The starting design was a nanobody that rested all three CDR loops on the helices of its target, the LigA subunit domain-containing protein of a LigAB extradiol ring-cleavage dioxygenase from Chromatiales. All structures and effects described here were computed, and none comes from a binding measurement.

Target: MTRLIELLKRLGADAKLAEVYKRNPQKVMEETGLNKEEMMLLKEGDTKKLKDATGLGSLKKTNIIVKAYDQ

Starting nanobody: EVQLQASGGGLVQAGGSLRLSCAASGSDFVVVTWAWYRQSPGKERELVAKSVLDITDYADSVKGRFTISNDAAKNTVDLQMNSLKPEDTAVYYCNARPFAFSGSGPVANSVWGQGTQVTVSS

Co-folded model of the target and the binder:
């Protein structure tokens, strides 16, 4: 889950990455090197499942993007 | 389109330090993957350090001595090289995999900076 955690954190911190992700989520996930399970979790966008799988406390869903925000 | 400019090479005695920098310029892009490669005379170019977002990987020969870091706001990647050895002598190249906002689709080809010579004398 390390790669999924870092992608979620970076999507919350980097507006340019978030915009590119909106346009082509599959390619960003592939470039980040997410495995099949991580891709399915992120595509589903269920923040509760994502919190359970990653341990991240601050997840927010905006449009089709789930992001992590630092406290 | 996206261009890389590397800097920071030079001559240093064994045990010394150098910091390489690489800056990406261009319109409407974000870099997800940065890398530093090096090439010694008569050898193949080899990966030294890689950064995918904030996840780093290093060649075994440089672990604990080199640190890759990126600054997404400035579109830069650095390689801090400590405890340098004569065998670290090489031409160093930065590499990036930018995402462009063009309508033609995903990731453009890898982009390479010009080589910068690092020479470590004994």

Numbering runs sequentially along each chain and follows no antibody scheme. In CDR1, Val30 lay against target Lys16, Leu17 and Val20, while Val32 touched target Glu31 and Thr33 hydrogen-bonded to it. In CDR2, Val52 met target Thr32, Leu53 covered target Glu6, Leu7 and Arg10, and Ile55 reached target Thr2, Arg3 and Glu6. Binder Asp54 sat near the like charge of target Glu6. In CDR3, Arg97 formed a salt bridge with target Glu31, Phe99 spanned target Val20, Lys27, Val28 and Glu31, and Phe101 rested on target Val20. Each mutant was built from, and compared with, the best nanobody so far, called the working design. All substitutions were in the nanobody.

The first mutant combined Val30→Trp and Thr33→Tyr in CDR1, and predicted affinity fell sharply. No reliable pose emerged. Large aromatics may not have fitted where valine had nestled against target Leu17 and Val20 and threonine had bonded to target Glu31.

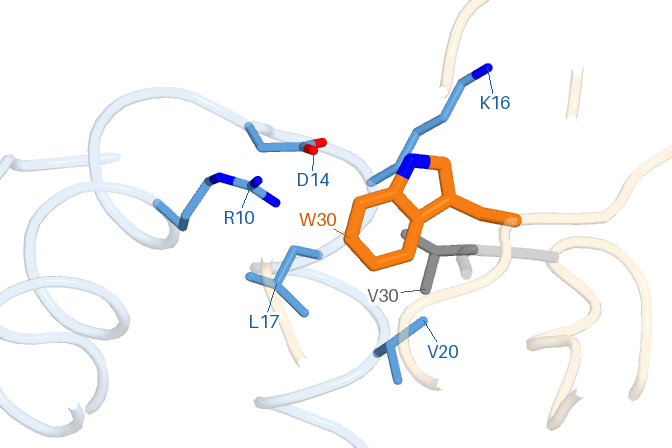
Val30→Trp beside target Lys16, Leu17 and Val20, with the old side chain in gray, the new one in orange and target residues in blue. In every panel, a dashed line is a polar contact in that particular model; some don't hold up in repeat predictions, and the text doesn't count them.

Phe29→Asp, Leu53→Ile and Arg97→Phe together were computed to be unfavorable. Residue 29 had only grazed the target. Ile53 exchanged contact with target Arg10 for Thr32, and Phe97 lay against target Lys27 and Glu31 but could form no salt bridge. Leaving that carboxylate without its charged partner was one plausible cost.

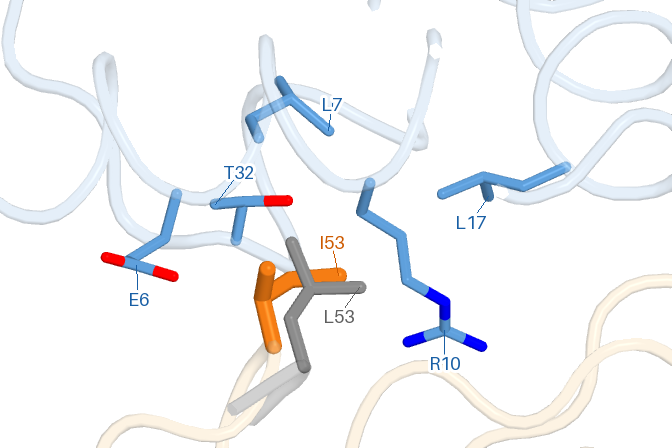
Leu53→Ile with target Glu6, Leu7, Arg10 and Thr32.

A mutant carrying Phe29→Tyr, Val52→Ile and Phe101→Leu was predicted to be neutral. Tyr29 still brushed target Lys16, and Ile52 kept the contact with target Thr32. Leu101 left target Val20 for Lys16, its backbone hydrogen-bonding to target Arg23, so this part of CDR3 seemed able to settle in different ways.

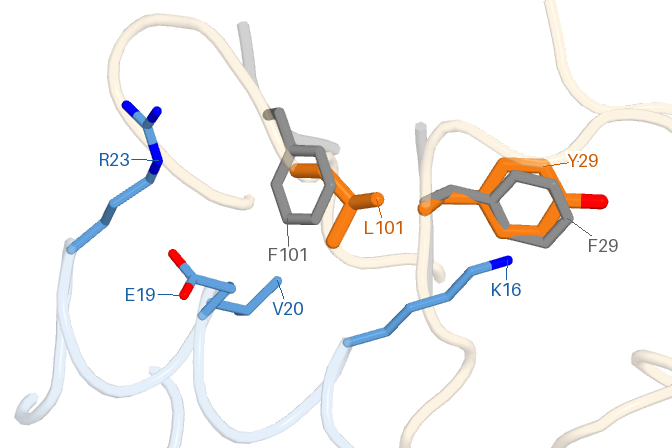
Phe101→Leu and Phe29→Tyr with target Lys16, Val20 and Arg23.

With Val32→Lys and Ile55→Val, predicted affinity dropped steeply, and the complex could not be modelled with confidence. Lysine might seem a natural partner for target Glu31, which Val32 had touched, but a long, charged side chain may have lacked room there. The shortening of residue 55 beside target Arg3 could not be judged separately.

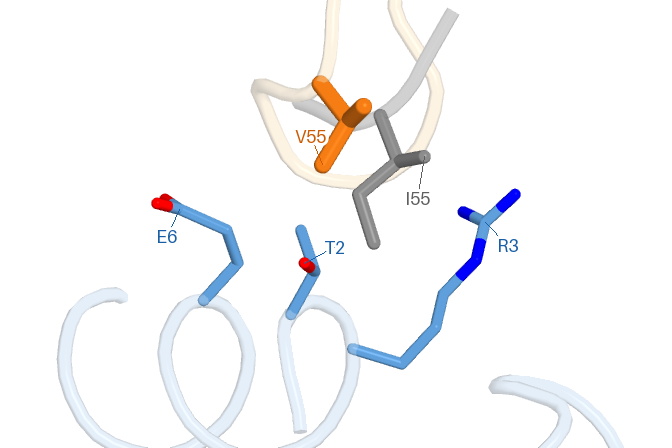
Ile55→Val near target Thr2, Arg3 and Glu6.

Leu53→Ile, Ile55→Val and Phe99→His gave a mutant that was inferior by the score. Ile53 added target Leu17 and Thr32 to its neighbors, while Val55 lost target Thr2. His99 hydrogen-bonded to target Glu31 but no longer covered Lys27 or Val28. That bond and a new salt bridge from binder Asp57 to target Arg3 may have been poor payment for the lost nonpolar cover.

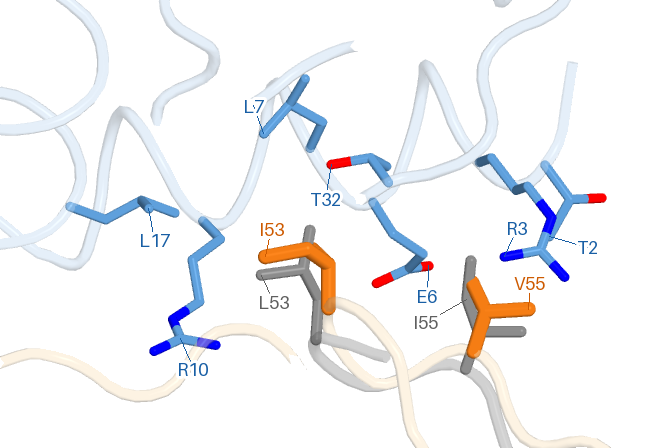
Leu53→Ile and Ile55→Val with target Thr2, Arg3, Glu6, Leu7 and Leu17.

Predicted affinity stayed about level with Phe29→Asp, Asp54→Asn and Phe101→Tyr. Asn54 removed the like charge near target Glu6 without forming a steady contact. Tyr101 moved to target Lys16 and Glu19, with a backbone bond to Arg23. Elsewhere, binder Val32 and Phe99 reached target Leu17, but binder Thr33 lost its bond to target Glu31. Gains and losses apparently balanced.

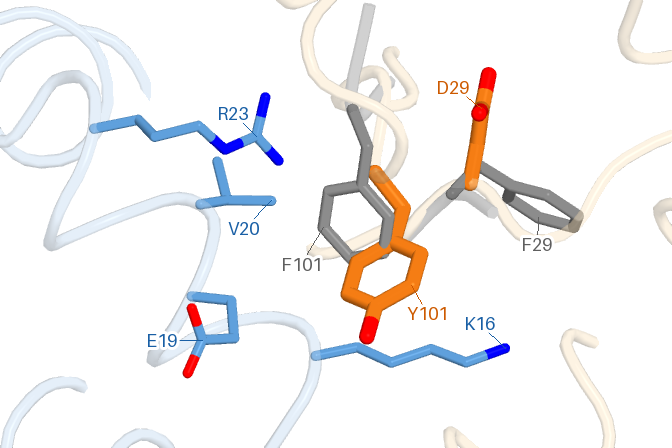
Phe101→Tyr and Phe29→Asp near target Lys16, Glu19 and Arg23, with the old binder laid onto the new pose.

The pair Leu53→Met and Arg97→His left the score essentially unchanged. Flexible, nonpolar Met53 kept leucine's contacts and extended to target Leu17 and Thr32. His97 replaced the salt bridge to target Glu31 with a hydrogen bond, suggesting that an uncharged polar partner could serve, at least in this combination.

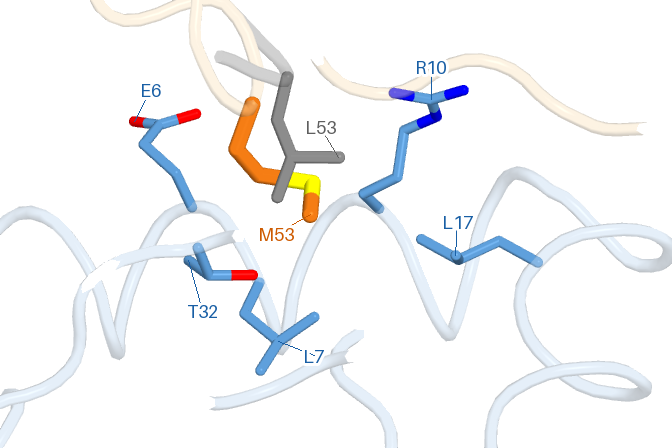
Leu53→Met with target Glu6, Leu7, Arg10, Leu17 and Thr32.

Ile55→Phe, Ala108→Leu and Asn109→His were jointly predicted to be beneficial. Phe55 touched only target Arg3, and residue 109 remained free of steady contacts. Leu108, however, reached target Lys27 and Glu31, which alanine had not, and binder Pro106 settled against target Val20 and Arg23. The broader CDR3 footprint was a likely source of the gain, though no substitution was tested alone. This mutant became the working design.

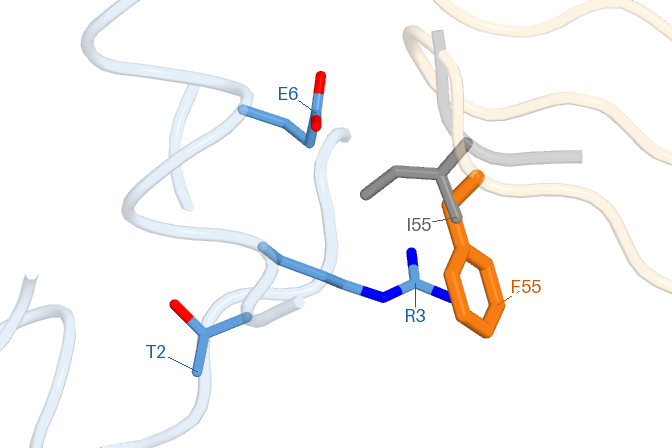
Ile55→Phe near target Thr2, Arg3 and Glu6.

Phe29→Trp, Phe99→Gly and Leu108→Thr were computed to be strongly unfavorable, and no dependable pose was found. Phe99 and Leu108 had both lain on target Lys27 and Glu31. Removing one side chain and shrinking the other probably stripped that helix of nonpolar cover, although the bulkier residue 29 may also have contributed.

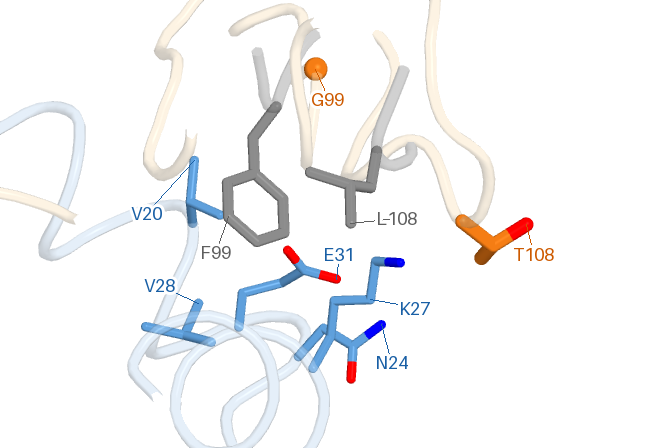
Phe99→Gly and Leu108→Thr with target Val20, Lys27, Val28 and Glu31.

Predicted affinity fell with Asp28→Asn, Phe29→Leu and Pro106→Leu. Binder residues 28 and 29 had hardly touched target Lys16, though Asp28 had offered it an opposite charge. Leu106 kept target Val20 and gained a backbone bond to Lys27, but lost Arg23, while binder Phe101 parted from target Glu19. Leucine may have suited the site less well than a compact residue.

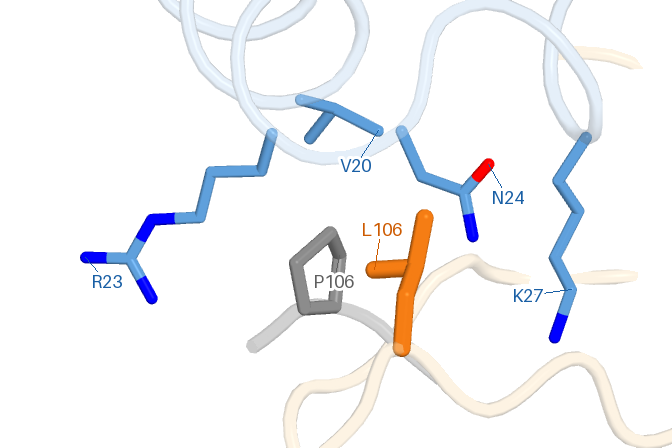
Pro106→Leu with target Val20, Arg23 and Lys27.

The mutant with Phe29→Ile, Phe99→Leu and Phe101→Met was far inferior by the score. Ile29 made no lasting contact, and Met101 traded target Glu19 for Arg23. Leu99 held target Val20 and Lys27 but lost Val28 and Glu31, and binder Leu108 slipped off target Lys27. Hydrophobicity alone seemed insufficient at position 99, where the broad ring had bridged two helices.

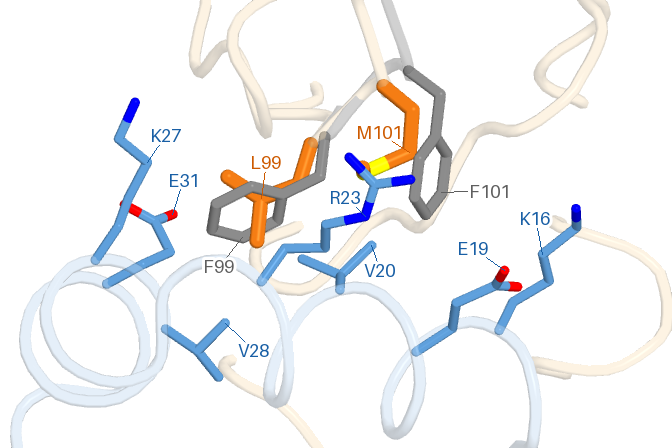
Phe99→Leu and Phe101→Met with target Val20, Arg23, Lys27, Val28 and Glu31.

Val52→Thr, Ser104→Pro and Pro106→Val were predicted to be neutral as a set. Thr52, shaped much like valine, still met target Thr32, and residue 104 still only skimmed target Arg23. Val106 preserved proline's contacts with target Val20 and Arg23. A new backbone bond from binder Gly103 to target Arg23 came with no net gain.

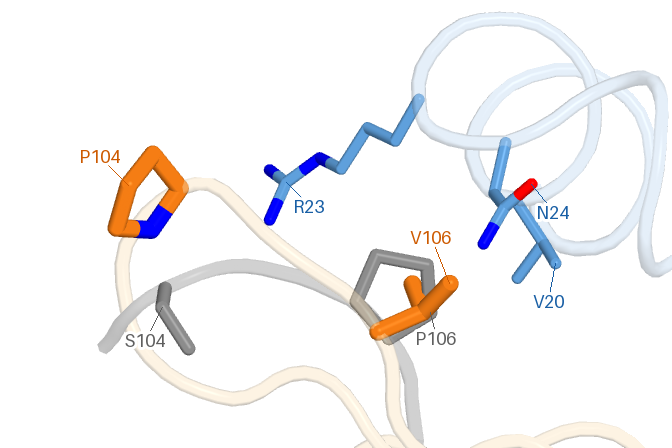
Pro106→Val and Ser104→Pro near target Val20, Arg23 and Asn24.

The combination of Thr33→Ile, Phe55→Val and Gly105→Ser was predicted to be deleterious. Val55 shifted from target Arg3 to Glu6, and Ser105 made no steady contact. Ile33 had no hydroxyl to offer target Glu31, and binder Val32 and Arg97 also stopped packing against that glutamate. Loosening around it may have accounted for the decline.

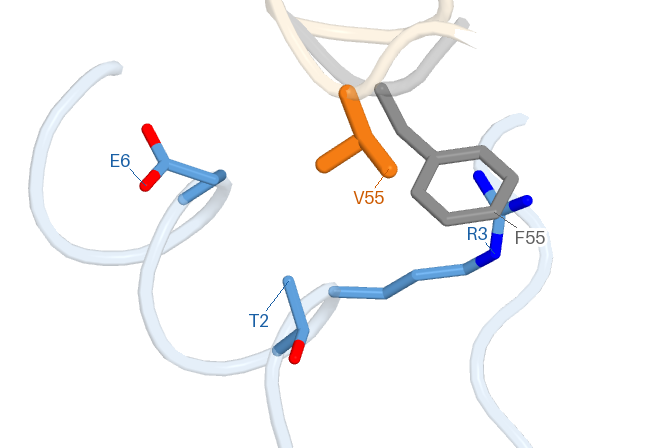
Phe55→Val with target Thr2, Arg3 and Glu6.

Asp54→Thr with Phe55→Val raised predicted affinity. Thr54 replaced a repelling charge with a hydrogen bond to target Glu6, while Val55 retained the contact with target Arg3. Asparagine at 54 had formed no such bond in an earlier, neutral mutant, so gaining a partner may have mattered more than simply removing the charge. Both substitutions were carried into the working design.

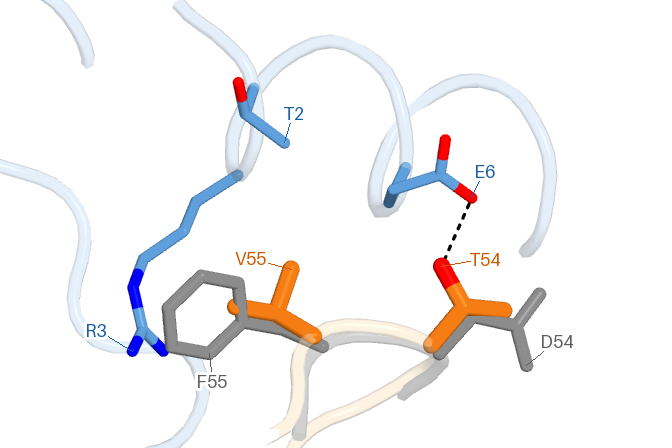
Asp54→Thr and Phe55→Val with target Arg3 and Glu6.

Val32→Ala, Leu53→Lys and Phe101→Tyr were predicted to be severely deleterious, leaving no trustworthy pose. In the working design, Val32 lay on target Leu17, and Leu53 on target Glu6, Leu7, Arg10 and Thr32. Alanine could have left a gap, and lysine would have put a positive charge near target Leu7 and Arg10. Tyr101 was a weaker suspect, having appeared in a neutral mutant.

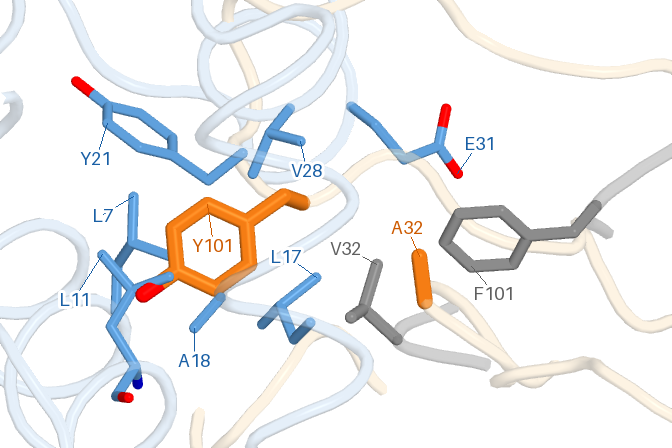
Phe101→Tyr and Val32→Ala near target Leu17, Val28 and Glu31, with the mutant laid onto the earlier design's pose.

A large fall in predicted affinity accompanied Thr33→Asp, Phe99→Leu and Gly105→Arg. Asp33 set a negative charge against target Glu31 in place of a hydrogen bond. Leu99 touched only that glutamate, losing target Val20, Lys27 and Val28, and Arg105 found no stable partner. Repulsion and thinner packing probably compounded each other.

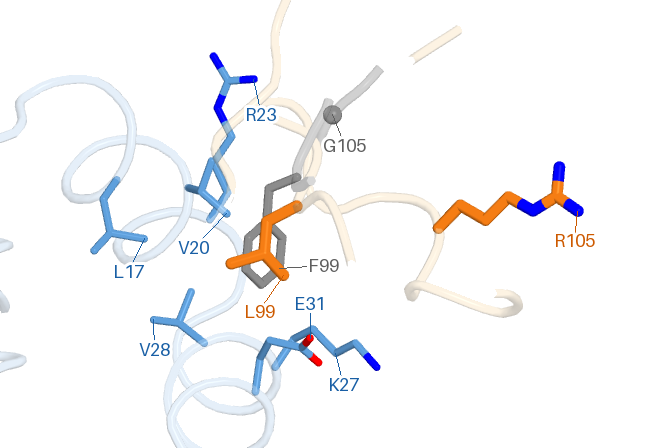
Phe99→Leu and Gly105→Arg with target Val20, Arg23, Lys27, Val28 and Glu31.

Asp57→Glu, Ser102→Tyr and Pro106→Val were computed to be favorable, and all were kept. Neither Glu57 nor Tyr102 held a steady contact, and Val106 lay on target Val20 and Arg23 as proline had. Binder Val30 gained contact with target Val20, while binder Phe101 and the Gly103 backbone engaged target Arg23. The loops may have seated better, but the substituted residues' own contacts did not explain the gain.

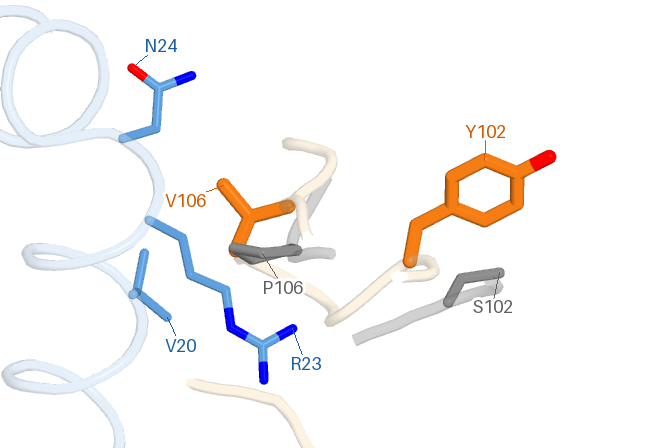
Pro106→Val and Ser102→Tyr near target Val20, Arg23 and Asn24.

That mutant was the best overall, far superior to the starting design by the score, with a confidently modelled interface. Relative to the start it carried Asp54→Thr, Ile55→Val, Asp57→Glu, Ser102→Tyr, Pro106→Val, Ala108→Leu and Asn109→His.

Final nanobody: EVQLQASGGGLVQAGGSLRLSCAASGSDFVVVTWAWYRQSPGKERELVAKSVLTVTEYADSVKGRFTISNDAAKNTVDLQMNSLKPEDTAVYYCNARPFAFYGSGVVLHSVWGQGTQVTVSS

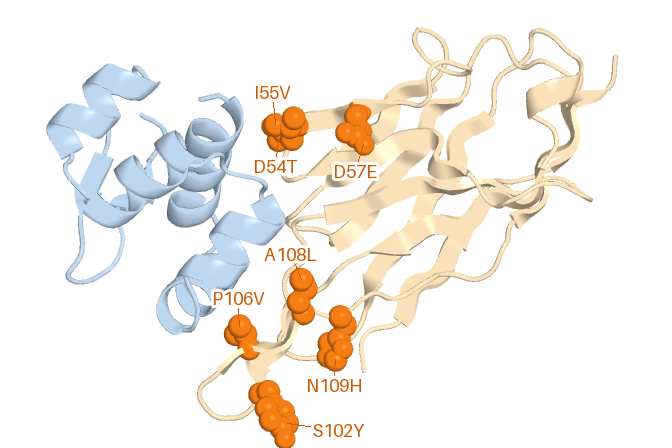
The whole final complex, with the target in pale blue, the binder in pale orange and the side chains that differ from the start as orange spheres.

Because substitutions always came in groups, the lessons for single positions remained inferences. The predictions favored nonpolar cover over target Leu7, Leu17, Val20 and Val28, supplied by valines at binder positions 30 and 32, leucine or methionine at 53, and phenylalanine at 99. Every mutant that replaced Phe99 fared worse. At the CDR3 edge they favored a compact residue at 106 against target Val20 and Arg23, and leucine at 108 against target Glu31. Binder positions 52 and 101 tolerated some variation.

The target's glutamates were best served in these predictions by hydrogen-bond donors: binder Thr33 and Arg97, or possibly His97, for Glu31, and binder Thr54 for Glu6. The predictions argued against acidic residues facing those glutamates, large aromatics at binder positions 30 and 33, lysine at 32 or 53, and smaller side chains at 32 or 99.